# Fitting a helical minibinder to a globin surface

A binder that covers a greasy patch on a protein also has to accommodate the polar and charged groups around it, which are costly to take out of water. The site on this globin from Isoparorchis hypselobagri posed that problem. Its helices and a loop presented alanines, a proline and larger hydrophobic side chains alongside negatively charged glutamates.

Target sequence: VLTKDEFDSLLHELDPKIDTEEHRMELGLGAYTELFAAHPEYIKKFSRLQEATPANVMAQDGAKYYAKTLINDLVELLKASTDEATLNTAIARTATKDHKPRNVSGAEFQTGEPIFIKYFSHVLTTPANQAFMEKLLTKIFTGVAGQL

Starting minibinder, 70 residues: SSSHAAIRAILAIVRRRFAEGKITLEDLERIAPLFERRFGGLEGSPPFRQAIFGLRSMMEELQERQRRRQ

The two are predicted to dock like this:
């Protein structure tokens, strides 16, 4: 978990990128760009992207939906990040909600983890905040993997 | 920023023409280096990376279509 001071520092730098639905969508599309650039075969594992191709995926309404969902979930997990029990509950709920519409194996899920950790950490420029984000995302991905 | 907006606008135009069948592989081979020259200073930005992914993916799809027809 993060301390209150770590949470405040991370949120302060992150807030301009998550303060509107449009900003959240843009941030999430960046994350999915990195994922699909590394693993274009994952596109069709998302139920809303079954007709998508690498050439058109980032323009699809389904990609925008998943991008907003990813960031909305991240924000809720960040808000839960200062209390271990609250965070574990939020992780379990997110794992159940987000994996039903995706036909993704545990092994495939784990290949995406370093891609998302790298992306979200480097959205931040402050080295301490990069470390806080990496710590939080490692906890989240470990917890989600444990629910699979 | 105005550069991020320009990147998004250019990608939207190219993507629309691609979907309409109005863009050739030669067109994309001309566009991509010009795009990188103009916006390469933004290499780390998500809009630039998204645009590069889109352009390269369209090129790969046209290359695959060409291979199947030969």
């Amino acid at each position: 978990v993060l301390t209150k001071d770590e949470f405040d520092s991370l949120l302060h730098e992150l807030d301009p990128k998550i303060d509107t639905e449009e900003h959240r969508m843009e941030l999430g599309l960046g994350a999915y760009t990195e994922l699909f650039a590394a693993h274009p075969e994952y596109i069709k594992k998302f139920s809303r992207l079954q007709e998508a191709t690498p050439a058109n995926v980032m323009a699809q309404d389904g990609a925008k939906y998943y991008a907003k969902t990813l960031i909305n979930d991240l924000v809720e997990l960040l808000k839960a990040s200062t209390d271990e029990a609250t965070l574990n509950t939020a992780i379990a709920r997110t794992a159940t909600k987000d994996h039903k519409p995706r036909n993704v194996s545990g092994a495939e899920f784990q290949t995406g983890e370093p891609i998302f950790i790298k992306y979200f950490s480097h959205v931040l420029t402050t080295p301490a905040n990069q470390a806080f984000m990496e710590k939080l995302l490692t906890k989240i991905f470990t917890g989600v993997a444990g629910q699979l | 920023s105005s550069s991020h907006a320009a990147i998004r606008a250019i990608l939207a135009i190219v993507r629309r023409r691609f979907a309409e069948g109005k863009i050739t592989l030669e067109d994309l081979e001309r566009i991509a280096p010009l795009f990188e020259r103009r916006f390469g200073g933004l290499e780390g930005s998500p809009p630039f990376r998204q645009a590069i992914f889109g352009l390269r993916s369209m090129m790969e799809e046209l290359q695959e279509r060409q291979r199947r027809r030969q």

All structures and binding changes here came from computer prediction, and none was measured in the lab.

In the starting model, the binder's third helix supplied much of the interface. Its F53 lay against target T33, F36, A37, P54, V57 and M58. On the same helix, P46 met target Y119, R49 formed a salt bridge with target E34, Q50 touched target M58, and S57 and the binder's own M58 sat against the target loop carrying P54 and A55. From the first helix, R8 paired with target E26, R15 rested on target A59, and F18 met target A55.

Each design was made from the best one so far, called the working design, and compared with it. Substitutions always refer to binder positions.

## The third helix and the target loop

The first design combined R to Y at position 15, F to Y at position 53 and M to R at position 58. Predicted affinity fell sharply, and the model could not place the binder reliably. The substitutions added a hydroxyl to a ring in largely nonpolar surroundings, put a charge near target A55 and removed one near target A59. Any of these could have been responsible.

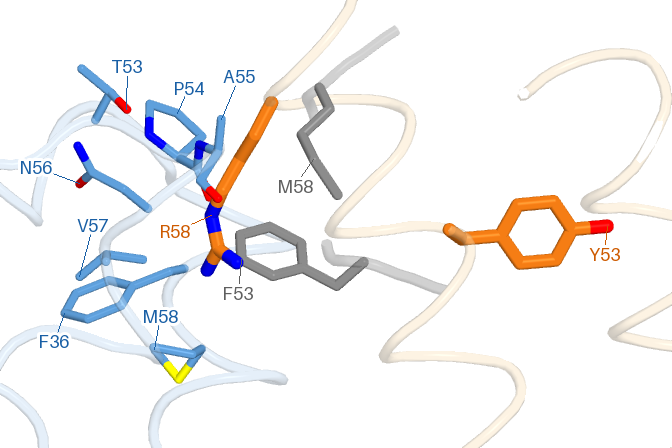
F to Y at position 53 and M to R at position 58, overlaid on the earlier pose near target F36, P54, A55 and M58, with old side chains gray, new ones orange and target residues blue. Each close-up shows one of several predicted models, with close polar atoms joined by dashes; the text counts only contacts that most of the models share.

Changing G to T at position 54 was predicted to boost binding greatly. Glycine had made no steady contact, whereas threonine brushed target A55 and M58. So light a touch hardly explains the size of the gain, and replacing a flexible glycine may also have steadied the helix beside binder F53. This became the working design.

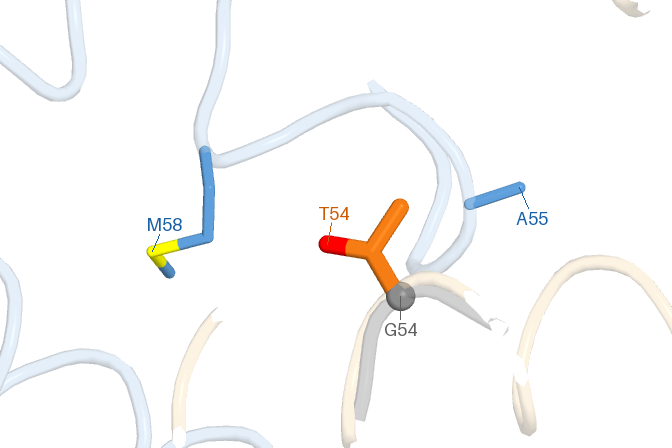
G to T at position 54, with target A55 and M58.

With M to K at position 58, the binder was much less likely to bind, by the model. Methionine only grazed target A55 in the working design, yet the lysine variant had no dependable binding arrangement. A charged amine may be poorly tolerated beside this nonpolar part of the loop.

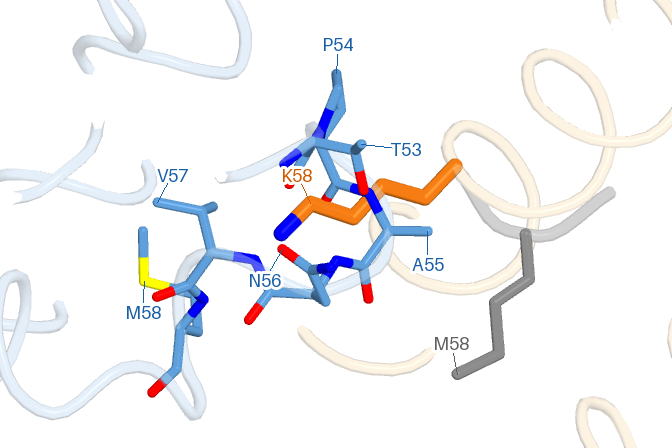
M to K at position 58, overlaid on the earlier pose beside target residues T53 through M58.

M to Q at position 58 also gave far lower predicted affinity. The light contact with target A55 gave way to a complex the model could not settle. Glutamine is uncharged and close to methionine in size, so the two results together suggest that the loss of hydrophobic character mattered.

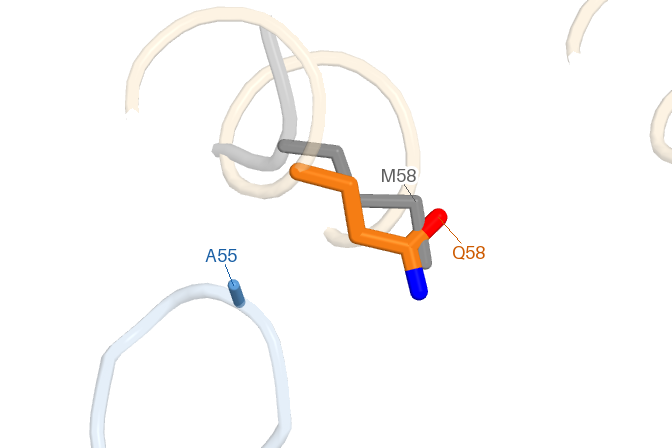
M to Q at position 58, beside target A55.

## The flanks of the hydrophobic patch

A design with R to K at position 15, F to L at position 18 and E to F at position 61 underperformed badly in silico. Binder R15 and F18 had rested on target A59 and A55, while E61, on the third helix, had skimmed target T53 and A55. No trustworthy placement emerged afterward, so the effects of shortening the first-helix side chains could not be separated from those of the new aromatic ring.

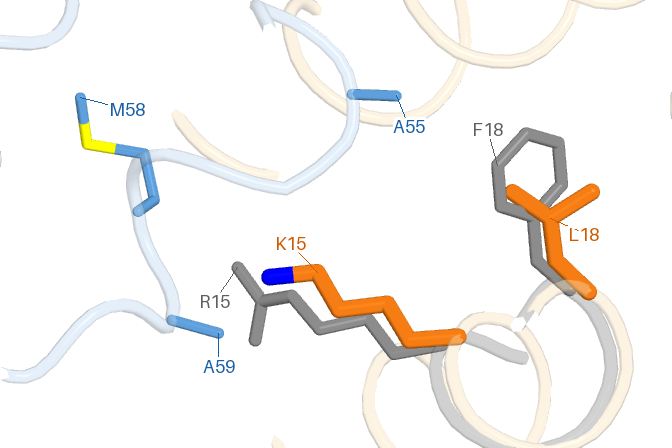
R to K at position 15 and F to L at position 18, overlaid on the earlier pose near target A55, M58 and A59.

R to Y at position 49 was predicted to diminish binding severely. Arginine had formed a salt bridge from the third helix to target E34, and with tyrosine the binder's position became uncertain. Tyrosine can donate a hydrogen bond but cannot balance a carboxylate's charge, which makes the lost ion pair a plausible cause.

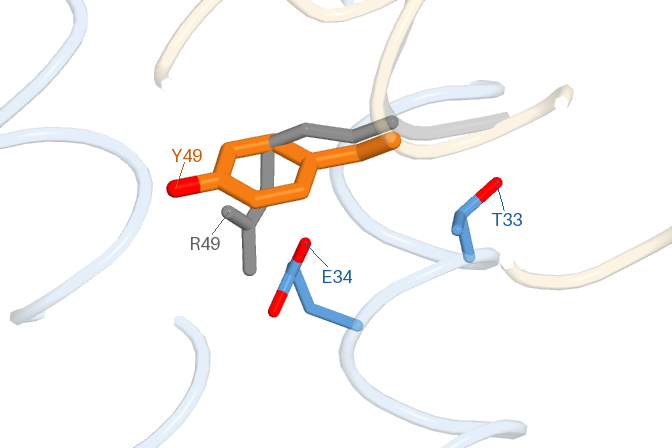
R to Y at position 49, with target T33 and E34.

After S to Q at position 57, predicted affinity was much lower. Glutamine lay against target P54 and A55 just as serine had, but binder F18 lost its contact with A55, and binder F53 lost its contact with P54. The longer side chain probably propped the surfaces apart, keeping its own contacts at the expense of its neighbors'.

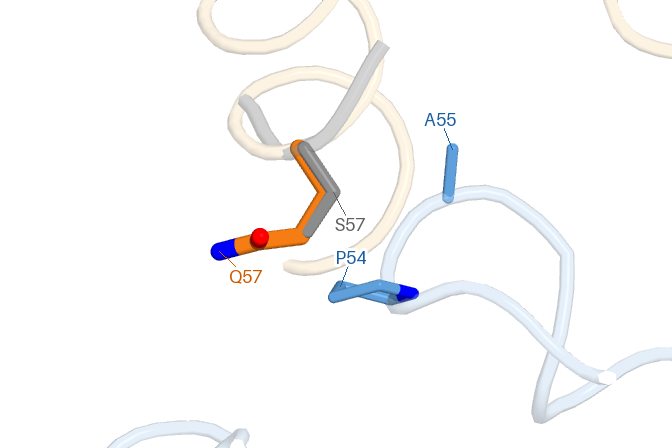
S to Q at position 57, against target P54 and A55.

## The middle of the third helix

Changing Q to I at position 50 raised predicted affinity. Isoleucine kept glutamine's contact with target M58 and added target L29, both nonpolar partners that should suit a hydrocarbon better than an amide. Elsewhere, binder P46 gained contacts with target E26 and L27, and binder R49 with target Y119, suggesting that this stretch of helix sat more snugly. I50 joined T54 in the working design.

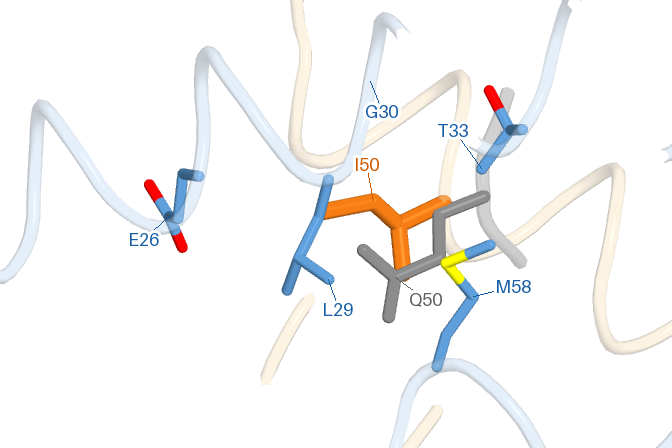
Q to I at position 50, among target E26, L29, G30, T33 and M58.

F to L at position 53 made binding far less likely, by the model. The phenyl ring had spanned the patch from target T33, F36 and A37 across to P54, V57 and M58, and with leucine no convincing complex formed. Leucine is hydrophobic too, so the site appeared to need the ring's size or flat shape as well.

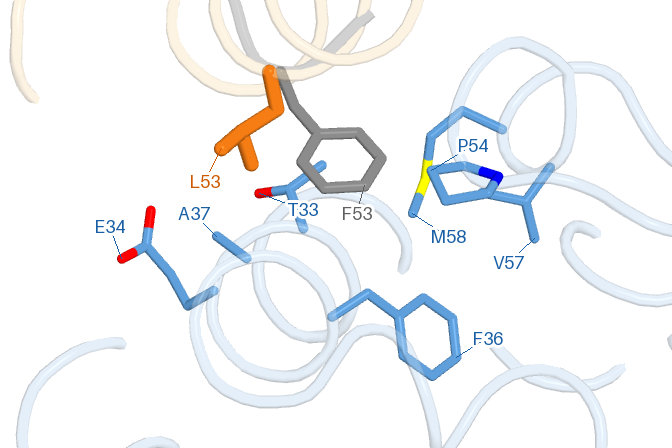
F to L at position 53, overlaid on the earlier pose among target T33, F36, A37, P54, V57 and M58.

S to A at position 57 left predicted affinity essentially unchanged. Alanine contacted target P54 and A55 as serine did. Taken with the glutamine result, this suggested that small size mattered here and the hydroxyl was dispensable. The working design kept serine.

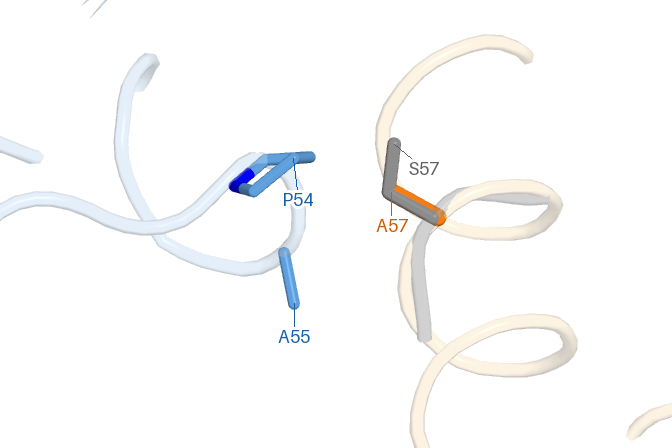
S to A at position 57, against target P54 and A55.

## The first helix and the surface around target E26

Another design combined R to A at position 8, F to V at position 18 and I to P at position 50. Its predicted affinity fell steeply, and its placement was unreliable. Alanine could not replace the salt bridge to target E26, and valine offered less surface to target A55. Proline, which lacks a backbone hydrogen bond donor, may have distorted the helix where isoleucine had met target L29 and M58. The design did not isolate any of these effects.

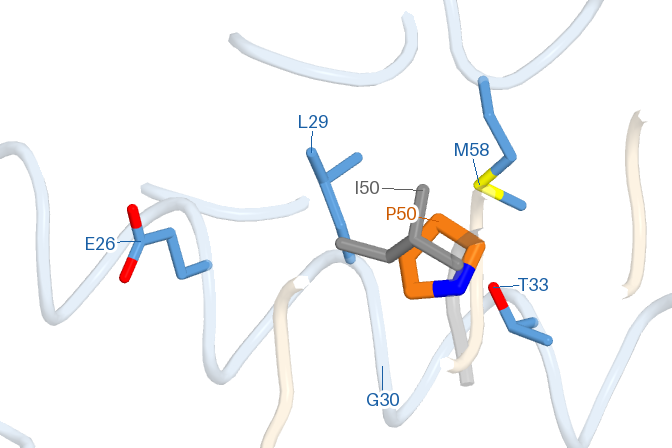
I to P at position 50, with target E26, L29, G30, T33 and M58.

On its own, R to L at position 15 was predicted to diminish binding greatly. Arginine had leaned on target A59, and with leucine the model found no secure fit. That small contact did not explain so large a loss.

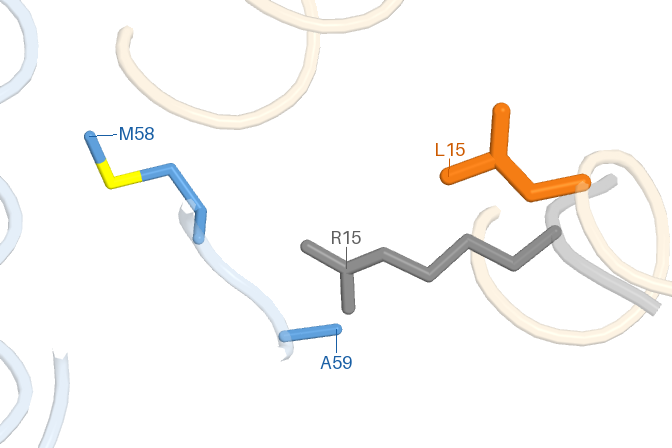
R to L at position 15, overlaid on the earlier pose near target M58 and A59.

The design with P to V at position 47 performed about as well in silico as the working design. Near the start of the third helix, valine pressed against target E26, which proline had only grazed. Extra nonpolar contact with a charged residue may be worth little, and proline stayed.

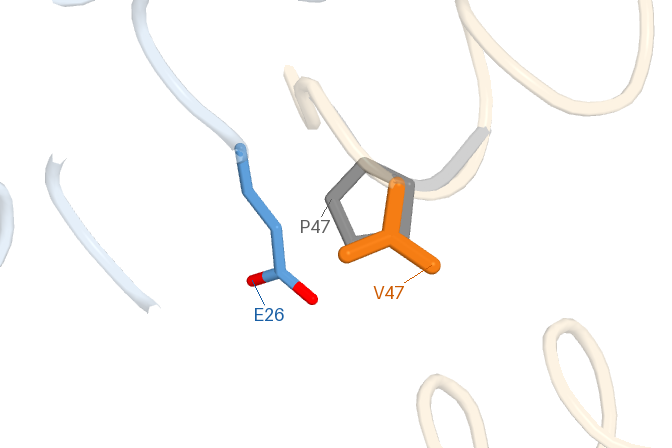
P to V at position 47, beside target E26.

With R to I at position 15, predicted affinity held steady. Isoleucine maintained the contact with target A59, and binder M58 settled more fully against target A55. A positive charge was therefore apparently not required at position 15, although the contacts did not reveal why isoleucine was tolerated when its isomer leucine was not. Arginine was retained.

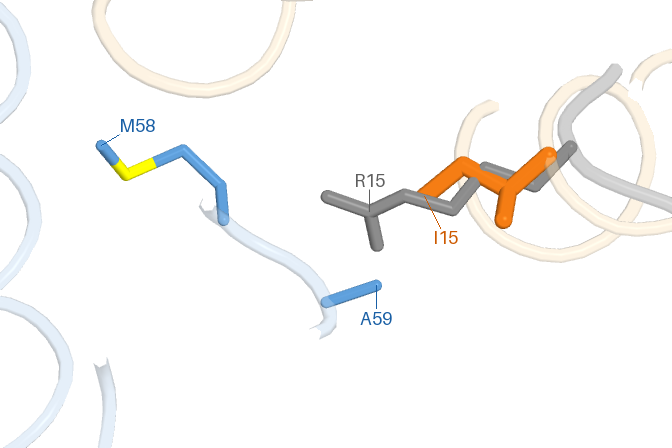
R to I at position 15, with target M58 and A59.

## The binder's loop and the edges of the interface

Together, A to D at position 5, G to R at position 41 and G to N at position 44 were predicted to boost binding. None of the original residues had a steady target contact. Afterward N44, in the loop before the third helix, reached target H122, while D5 in the first helix and R41 in the loop still had none. Binder P47 also gained packing against target E26, and binder R49 against target E34. The new contacts or a less flexible loop could have helped, but no single substitution could be credited. All three entered the working design.

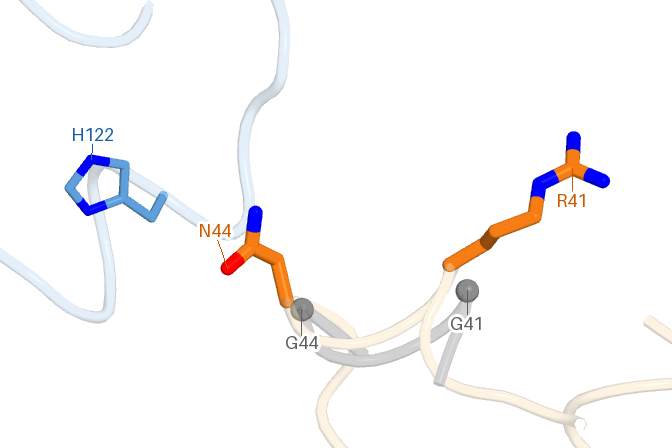
G to N at position 44 and G to R at position 41, with target H122.

Combining S to R at position 2, F to E at position 39 and M to Q at position 58 gave much lower predicted affinity. Positions 2 and 39, in the first and second helices, had no steady target contact before or after. Q58 lay against target A55 and binder I50 gained target G30, but binder R8, R15 and F18 lost their respective holds on target E26, A59 and A55. The glutamine had already been damaging alone in an earlier prediction, and replacing F39 with a charge may also have disturbed the binder's own packing.

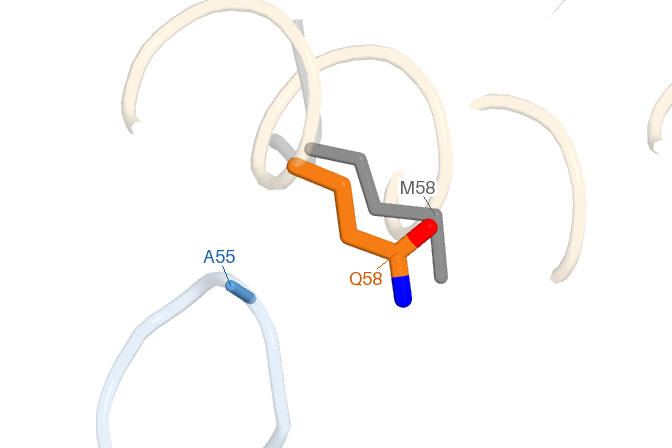
M to Q at position 58, next to target A55.

P to I at position 46 made no appreciable difference to predicted affinity. Isoleucine kept proline's contacts with target E26 and L27 and added G30. Meanwhile, binder N44 left target H122, and binder R49 lost its packing against target E34 and Y119. The gains and losses may have canceled, and the substitution was not carried forward.

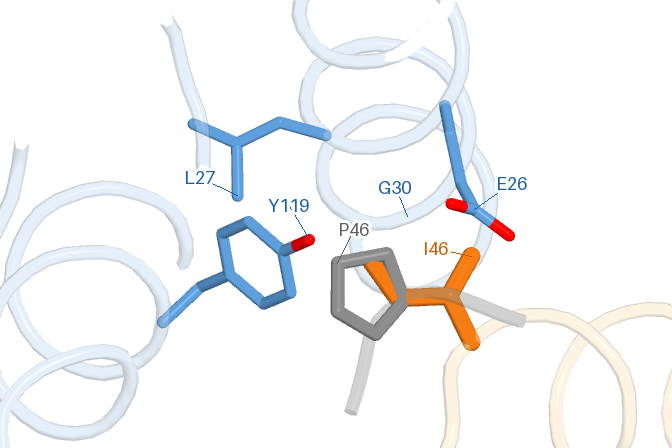
P to I at position 46, among target E26, L27, G30 and Y119.

## The whole interface

The best design overall carried A to D at position 5, G to R at position 41, G to N at position 44, Q to I at position 50 and G to T at position 54. Its predicted affinity was far higher than that of the starting binder, and its interface was modeled with confidence.

Final sequence: SSSHDAIRAILAIVRRRFAEGKITLEDLERIAPLFERRFGRLENSPPFRIAIFTLRSMMEELQERQRRRQ

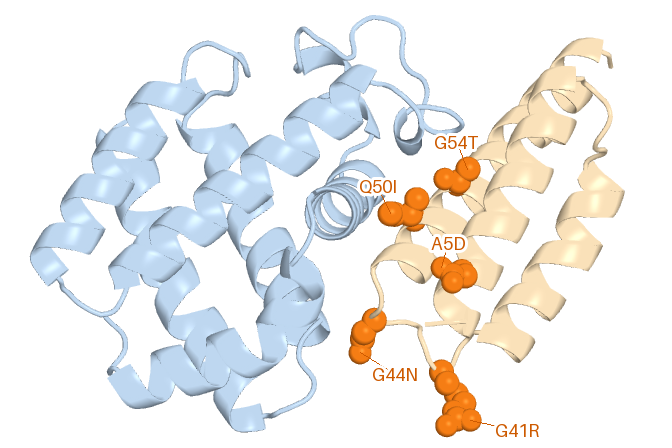
The whole final complex, with the target pale blue, the binder pale orange and the side chains that differ from the start as orange spheres.

For this target, the predictions favored a third helix with a hydrophobic center: phenylalanine at position 53 across the patch around target F36 and V57, and isoleucine at 50 against target L29 and M58. They strongly preferred threonine to glycine at 54, and favored a small serine or alanine at 57 against the target loop. Methionine at 58 did much better than polar replacements, despite its slight contact.

Around that center, the predictions favored arginine at 49 opposite target E34, and either arginine or isoleucine at 15. Binder R8 and F18 remained against target E26 and A55, though neither was tested alone, and binder D5, R41 and N44 were supported only as a set. The changes to avoid, by the model, were leucine at 53 or 15, tyrosine at 49, a side chain as long as glutamine at 57, and lysine or glutamine at 58.